Scientist: The target is the enamine deaminase RidA from Chloroflexota: MAIERSNPSALANPPGYSHVVKDGTTIYVAGQLARNNKGETVGEGNFAAQAEQVFKNVQAALESVGSDMHHIMKMNVFMTHREDIPEYRVIKSKFVPDNDLPVSTLILCSGLADPVFRIEVEVIATIA

The starting nanobody, numbered sequentially along its chain, is: QVQLVESGGGLVQAGGSLRLSCAASGSISNVLATGWYRQAPGKQRELVAAIIKSGRILYADSVKGRFTISRDNAKNTVYLQMNSLKPGDTAVYYCNLFLDLGGNDVDYWGQGTQVTVSS

The predicted pose of the binder on its target:
């Protein structure tokens, strides 16, 4: 069994963890926040911009290891404001294909690693 | 039950305009979002425009400034005014109604209406 760990250049350097772990055909993507590859916050005060960046980060992570948004098996969504859920759903529909929907959990939590963030998404996927 | 019927599609020359309508019938309550999506052959369905329960309006970047979404709550109808149409806007346009049915969120989709923009 070969476990491969990587940090794609499209993502910011993670302090103390790996963005992507691949174990055979199974891919684990660390929770993605609204940060670009320079580590700068994207979309402060703008949930749609944050959600878009988060999903772009998930997509880049999956594509770096031979997967894509069609091969997500499980999606965990952490959000801080209930009123953002309808907009989350609209933004998600731009990235997660209707014909390959993952199992999903959405939790409203008291906060994420920095109060500026309104959404974090982690996924488990299979190779394409 | 909810049914959505799109109308207003058709063939139009580049630079032209169309107005799509989506009439909803049935038990319509607690609308979380409504809007328009489109799908070109061989592509994923993509957001065009949506109105969120909060009143916020979202547009795809490719249509911003050219398309306007609106709704008439008395008629349970959502509209998409499409101006300055381009060949790249050619697609089947679907309306969507996202409802909260007492803790179970449900999507309703129309059958789709074809928009074809010729050069």
């Amino acid at each position: 069994m070969a476990i491969e760990r990587s940090n794609p250049s499209a993502l910011a350097n993670p302090p103390g963890y790996s963005h992507v772990v691949k174990d055979g055909t199974t891919i684990y993507v660390a929770g993605q926040l609204a940060r670009n590859n320079k580590g700068e916050t994207v979309g402060e005060g703008n949930f749609a911009a944050q959600a878009e960046q988060v999903f772009k980060n998930v997509q880049a992570a999956l594509e770096s290891v031979g997967s894509d948004m069609h091969h997500i098996m499980k999606m965990n969504v952490f959000m801080t404001h209930r009123e953002d859920i309808p907009e989350y759903r609209v933004i998600k529909s731009k990235f997660v294909p209707d014909n390959d929907l993952p199992v999903s959990t959405l939790i409203l939590c008291s906060g994420l690693a920095d109060p500026v963030f309104r959404i974090e998404v982690e996924v488990i996927a299979t190779i394409a | 039950q909810v049914q959505l019927v799109e109308s207003g599609g058709g063939l139009v020359q580049a630079g032209g305009s169309l107005r799509l309508s989506c009439a909803a019938s049935g038990s319509i309550s607690n609308v979380l979002a409504t809007g328009w999506y489109r799908q070109a052959p061989g592509k994923q369905r993509e957001l065009v425009a949506a109105i969120i329960k909060s009143g916020r309006i979202l547009y795809a970047d490719s249509v911003k400034g050219r398309f306007t979404i609106s709704r008439d709550n008395a008629k349970n109808t959502v509209y998409l005014q499409m101006n300055s149409l381009k060949p790249g806007d050619t697609a089947v346009y679907y309306c969507n109604l996202f409802l909260d049915l007492g803790g179970n969120d449900v999507d309703y989709w129309g059958q789709g209406t074809q928009v074809t923009v010729s050069s």

All structures and outcomes here are computed predictions, untested by experiment.

The first mutation is I52M in the binder's CDR2, where the isoleucine has no reliable contacts because the starting design cannot be placed with confidence. Is binding diminished?

Colleague: No, predicted binding is about the same. The placement remains uncertain, so there are no contacts to interpret, and we stay with the starting design.

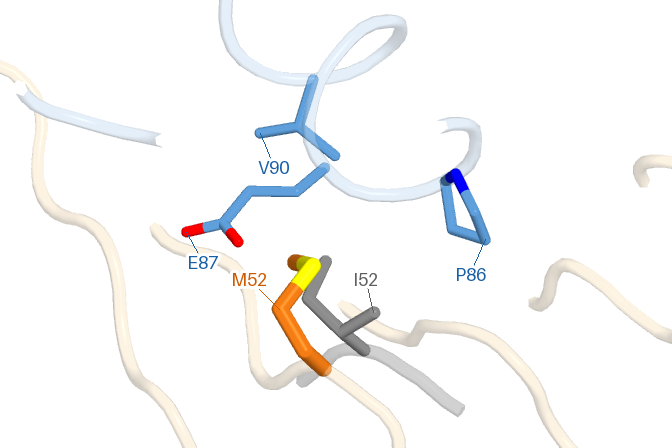
I52M near target P86, E87 and V90, with the old side chain gray, the new one orange and target residues blue. The close-ups each come from a single predicted structure, whose polar contacts are dashed; the text follows the consensus of the predictions, so the two can differ.

Scientist: R56, also in CDR2, likewise has no established partner. Does R56Y leave binding unchanged?

Colleague: No, predicted binding goes up, and this becomes the current lead. The binder now settles into a defined pose, with Y56 lying against target A48 and A49 and hydrogen bonding to E52. Tyrosine probably suits this helix because its ring covers the small alanines while also offering a polar tip.

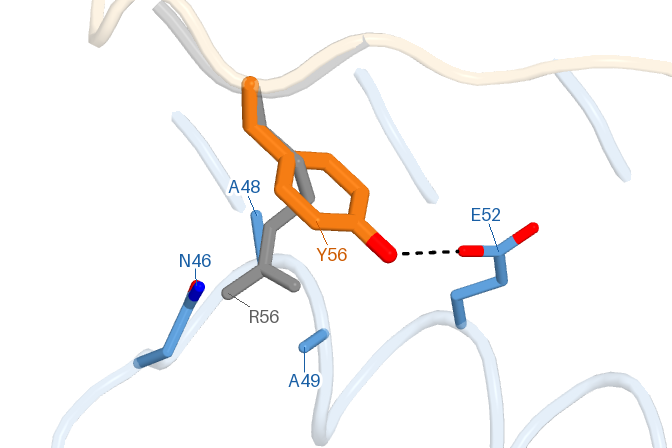
R56Y near target A48, A49 and E52, with the old binder laid onto the new pose.

Scientist: In CDR2, I52 touches target E87, V90 and I91, and L58 touches target E52, I91 and K94. Is binding worse or better with I52L/L58E?

Colleague: Far worse in the model, and the pose becomes uncertain. A glutamate beside target E52 and I91 could bring both repulsion and a buried charge, but the two mutations cannot be judged separately.

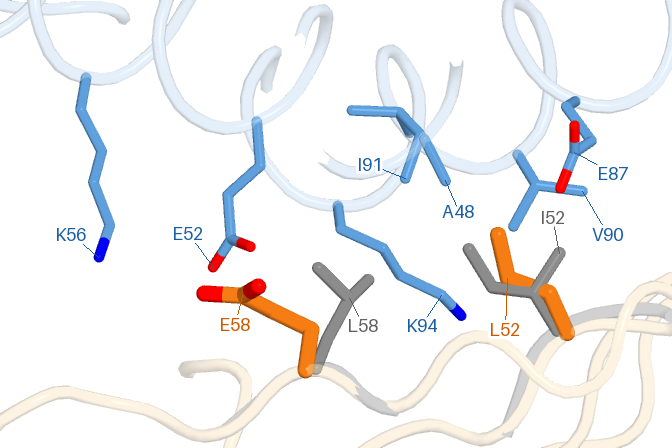
I52L/L58E laid onto the earlier pose, near target E52, E87, V90, I91 and K94.

Scientist: Binder S54 hydrogen bonds to target E87, and Y56 contacts target A48, A49 and E52. Would S54P/Y56W help or hurt?

Colleague: It is predicted to hurt badly, leaving no dependable pose. Both hydroxyls disappear, proline constrains the loop and tryptophan needs more room. Any of these could be responsible.

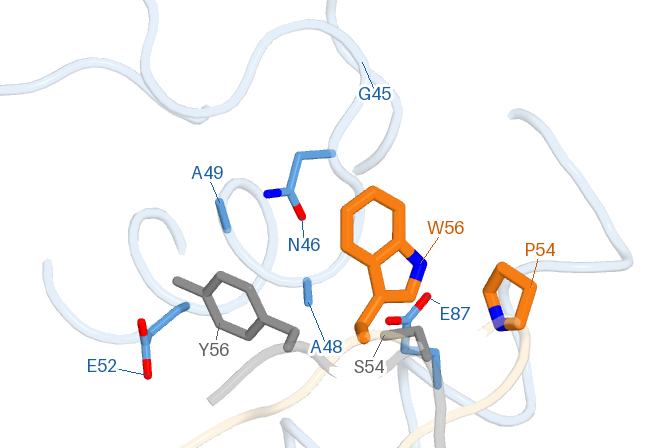
S54P/Y56W near target A48, A49, E52 and E87.

Scientist: S54D changes only the serine that bonds to target E87. Would you keep that variant or drop it?

Colleague: Drop it; predicted binding suffers and the placement becomes unreliable. Aspartate probably replaces a hydrogen bond donor with a charge that repels the glutamate.

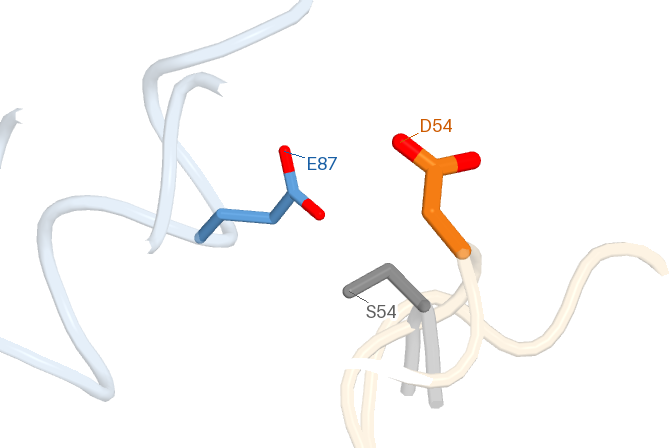
S54D near target E87.

Scientist: L32 in the binder's CDR1 rests on target V90. Would L32N be a step backward?

Colleague: No, the prediction is a large step forward, making this the current lead, with R56Y retained. N32 sits against target P86 instead. Binder F98 also gains P86, binder D61 forms a salt bridge with target K94, and binder Q44 moves from target H70 to P97. The smaller, polar residue may let the whole binder seat differently.

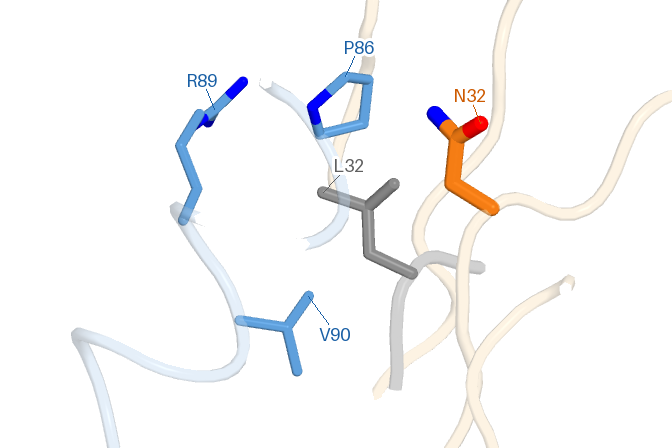
L32N near target P86, R89 and V90.

Scientist: Binder Y56 still covers target A48 and A49 and bonds to E52. Is binding diminished in the Y56H variant?

Colleague: Yes, sharply, according to the model. Histidine keeps target A48 but gives up A49 and bonds to E87 instead of E52. Binder L58 also loses target E52, and binder F98 loses V90. The shorter side chain apparently cannot hold the same arrangement.

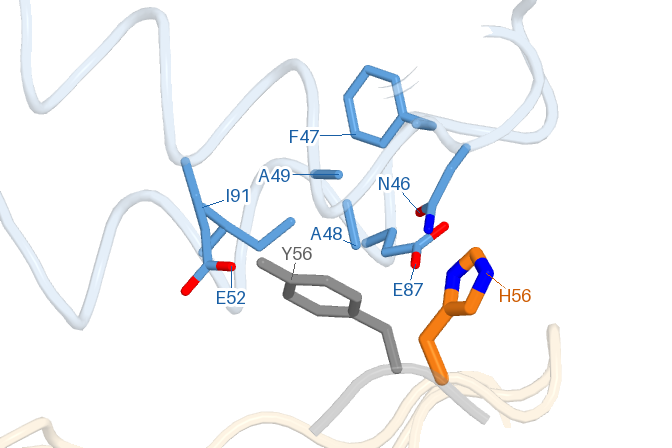
Y56H near target A48, A49, E52 and E87.

Scientist: N104 in CDR3 has no lasting contact with the target. Does N104A leave binding unchanged?

Colleague: Yes, predicted binding is essentially unchanged. Alanine makes no lasting contact either, and binder Q44 loses target P97 at no evident cost. The current lead keeps N104.

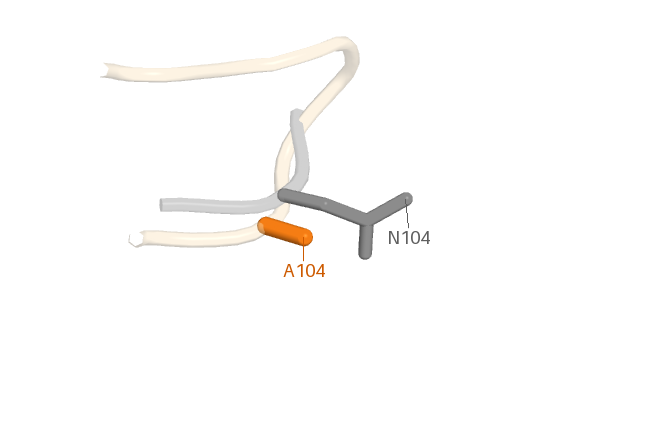
N104A, with no target residue close enough to be drawn.

Scientist: K53 in CDR2 only grazes target E87. Is binding worse or better with K53I?

Colleague: Worse, the model says, although isoleucine makes fuller contact with E87. Lysine's positive charge may be worth more beside that glutamate than added nonpolar contact.

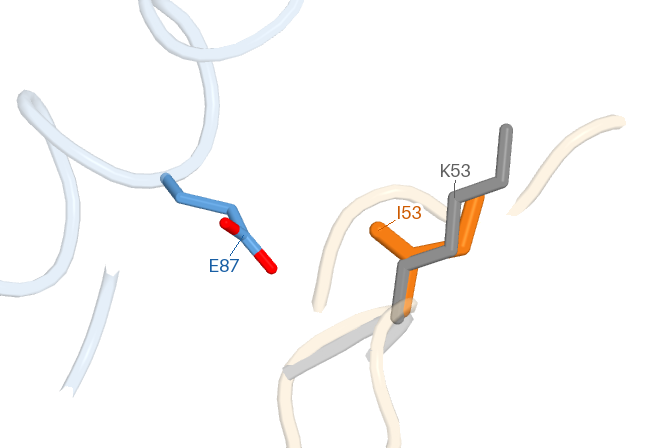
K53I near target E87.

Scientist: Binder L58 lies among target E52, V90, I91 and K94. Would L58R help or hurt?

Colleague: It is expected to hurt a great deal, and the binder no longer has a trustworthy pose. Arginine might pair with target E52, but it would bring charge onto V90 and I91 and close to K94. This spot seems to prefer a nonpolar residue, which also fits the earlier variant containing L58E.

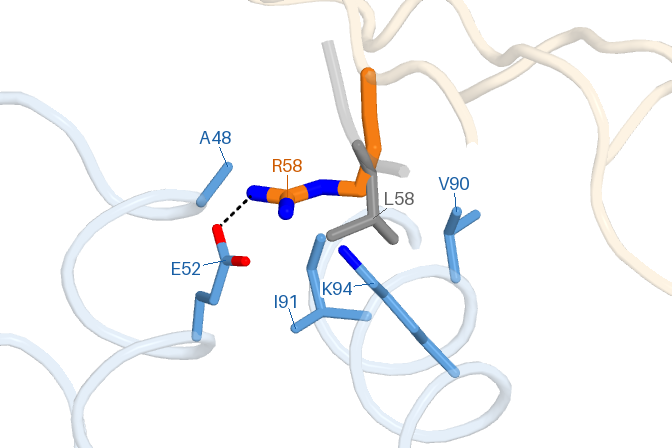
L58R near target E52, V90, I91 and K94.

Scientist: Binder I52 contacts target E87, V90 and I91. Would you keep I52V or drop it?

Colleague: Either way; predicted binding hardly shifts, so the current lead stands. Valine holds on to E87 and V90 but loses I91, suggesting that a slightly smaller hydrophobic residue covers enough.

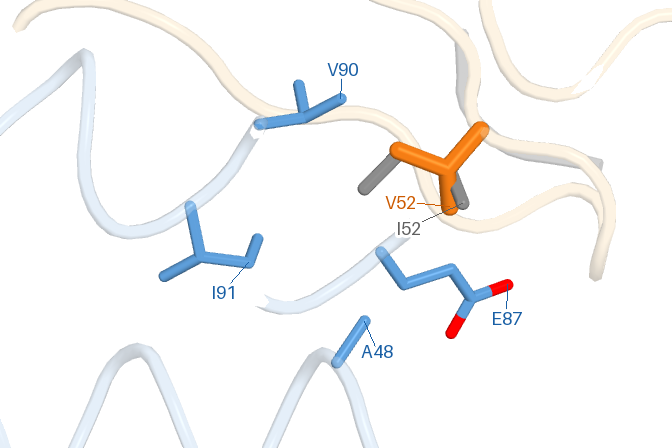
I52V near target E87, V90 and I91.

Scientist: F98 in CDR3 lies against target P86, R89 and V90. Would F98I be a step backward?

Colleague: Yes, modelled binding worsens. Isoleucine loses P86 and only brushes R89 and V90. Its short, branched shape probably lacks the reach for this surface.

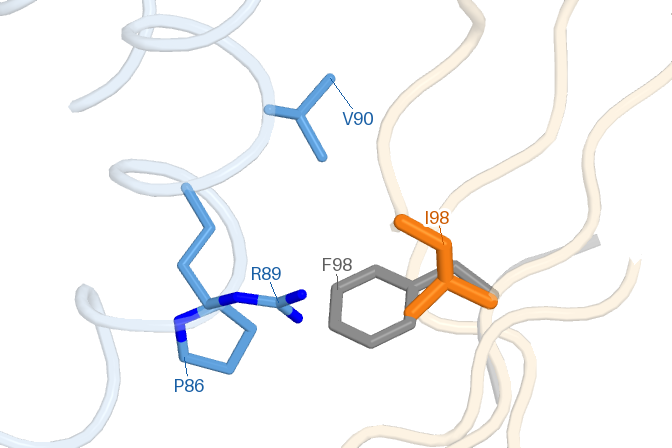
F98I near target P86, R89 and V90.

Scientist: Consider F98M/D100W, which changes that same phenylalanine and a CDR3 aspartate with no persistent target contact. Is binding diminished?

Colleague: Yes, it is predicted to weaken. M98 keeps target R89 and V90, W100 takes over P86, and binder D105 gains contact with R89. Those contacts don't explain the decline, and neither mutation can be singled out.

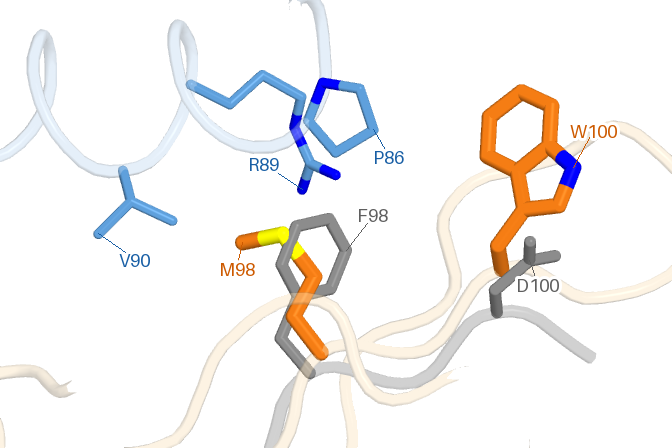
F98M/D100W near target P86, R89 and V90.

Scientist: Back at binder Y56, on target A48, A49 and E52, does Y56T leave binding unchanged?

Colleague: No, computed binding goes down steeply. Threonine touches only A48. Binder L58 loses target E52, and the salt bridge from binder D61 to target K94 disappears. As with histidine, reach seems to be the problem: a hydroxyl on so short a side chain cannot stand in for tyrosine's.

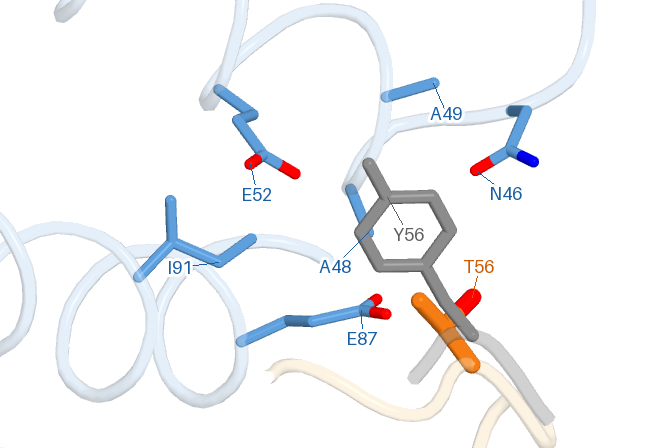
Y56T near target A48, A49 and E52.

Scientist: With binder F98 on target P86, R89 and V90, is binding worse or better with F98W?

Colleague: Much worse, as predicted. Tryptophan touches the same residues, while binder Q44 loses target P97. That loss was harmless with N104A, so the contacts offer little explanation. The larger ring may simply fit awkwardly.

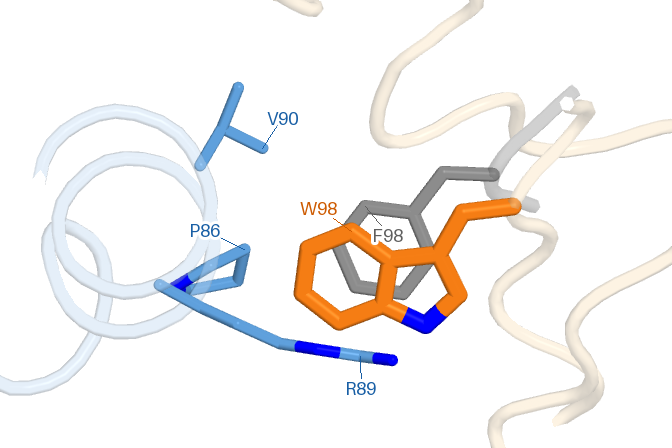
F98W near target P86, R89 and V90.

Scientist: In CDR2, A50 just brushes target V90, while I52 rests on E87, V90 and I91. Would A50I/I52S help or hurt?

Colleague: The model has it hurting severely, with no reliable pose left. Serine takes away hydrophobic cover from target V90 and I91, and isoleucine at binder position 50 may crowd the interface. Either or both could be to blame.

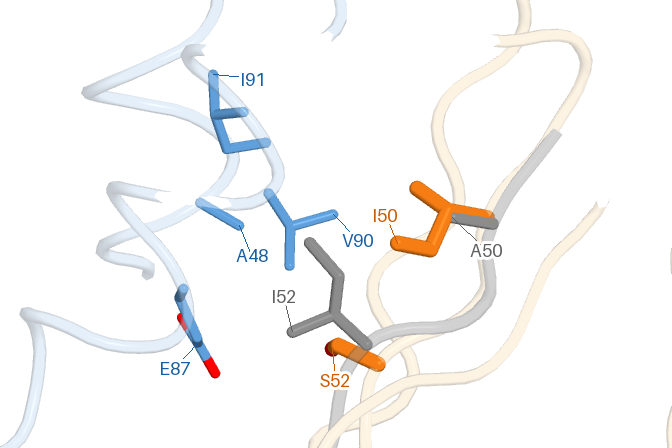
A50I/I52S laid onto the earlier pose, near target E87, V90 and I91.

Scientist: Binder S54 has its hydrogen bond to target E87. Would you keep S54Y or drop it?

Colleague: Drop it; binding is expected to suffer. Tyrosine finds no stable partner, although binder K53 leans more closely on E87. Serine's short reach probably puts its hydroxyl where the glutamate can use it.

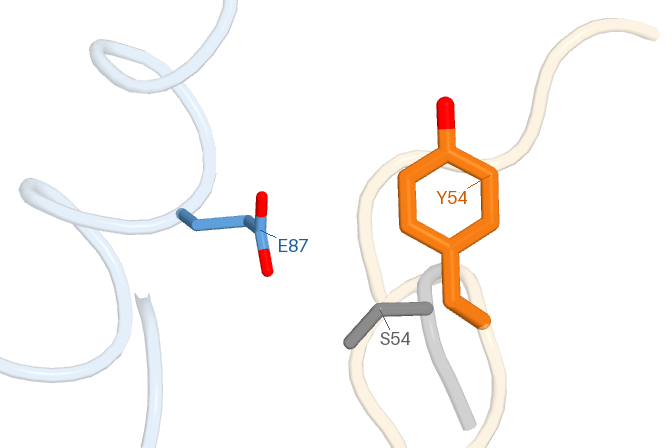
S54Y near target E87.

Scientist: Binder I52 touches target E87, V90 and I91, and binder F98 touches P86, R89 and V90. Would I52M/F98M be a step backward?

Colleague: No, it is a predicted step forward and becomes the current lead. M52 keeps the isoleucine's partners and adds target A48. M98 keeps P86 and R89 but lets go of V90, and binder D105 gains P86. Flexible methionines may mold better to these helices. Neither earns the credit alone: I52M by itself was neutral in the poorly placed starting design, and F98M never appears without another mutation.

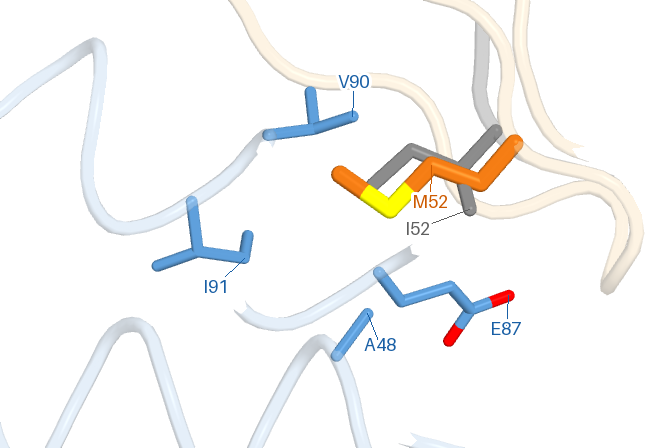
I52M near target A48, E87, V90 and I91.

Scientist: Which design is best overall?

Colleague: That one, L32N/I52M/R56Y/F98M. It is predicted to bind far better than the start, with a confidently modelled interface. Its sequence is: QVQLVESGGGLVQAGGSLRLSCAASGSISNVNATGWYRQAPGKQRELVAAIMKSGYILYADSVKGRFTISRDNAKNTVYLQMNSLKPGDTAVYYCNLMLDLGGNDVDYWGQGTQVTVSS

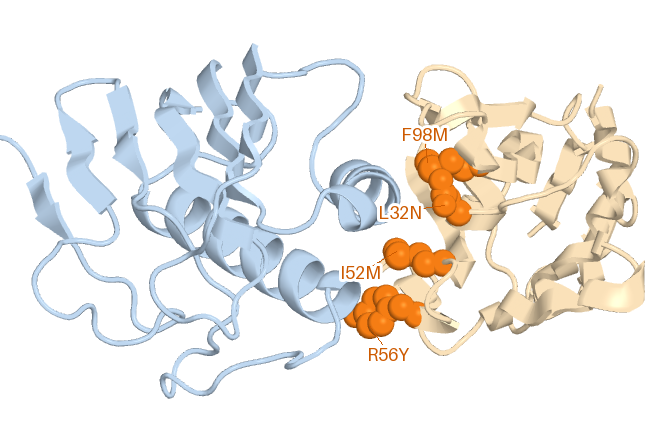
The final complex, with the target pale blue, the binder pale orange and side chains that differ from the start as orange spheres.

Scientist: What does this target want from a binder?

Colleague: The predictions favor a CDR2 that spans two helical patches, one at target A48, A49 and E52 and the other running from P86 to K94. On the binder, that means tyrosine at 56 to cover the alanines and bond to target E52, and serine at 54 to bond to target E87. Hydrophobic residues at 52 and 58 cover target V90 and I91, and lysine is preferred to isoleucine at 53.

Around target P86, they favor asparagine over leucine at binder position 32, and phenylalanine at 98, or methionine there when 52 is also methionine. In the final model, binder D61 pairs with target K94, binder D105 and D107 pair with target R89, and framework Y37 and Q44 hydrogen bond to target S93 and N99, respectively, though no variant tests those binder residues.

The predictions argue against charge at binder position 58, acidic or bulky residues at 54, shorter side chains at 56, and isoleucine or tryptophan at 98. Extra contact alone is no guarantee of better predicted binding; shape and charge also have to suit the site.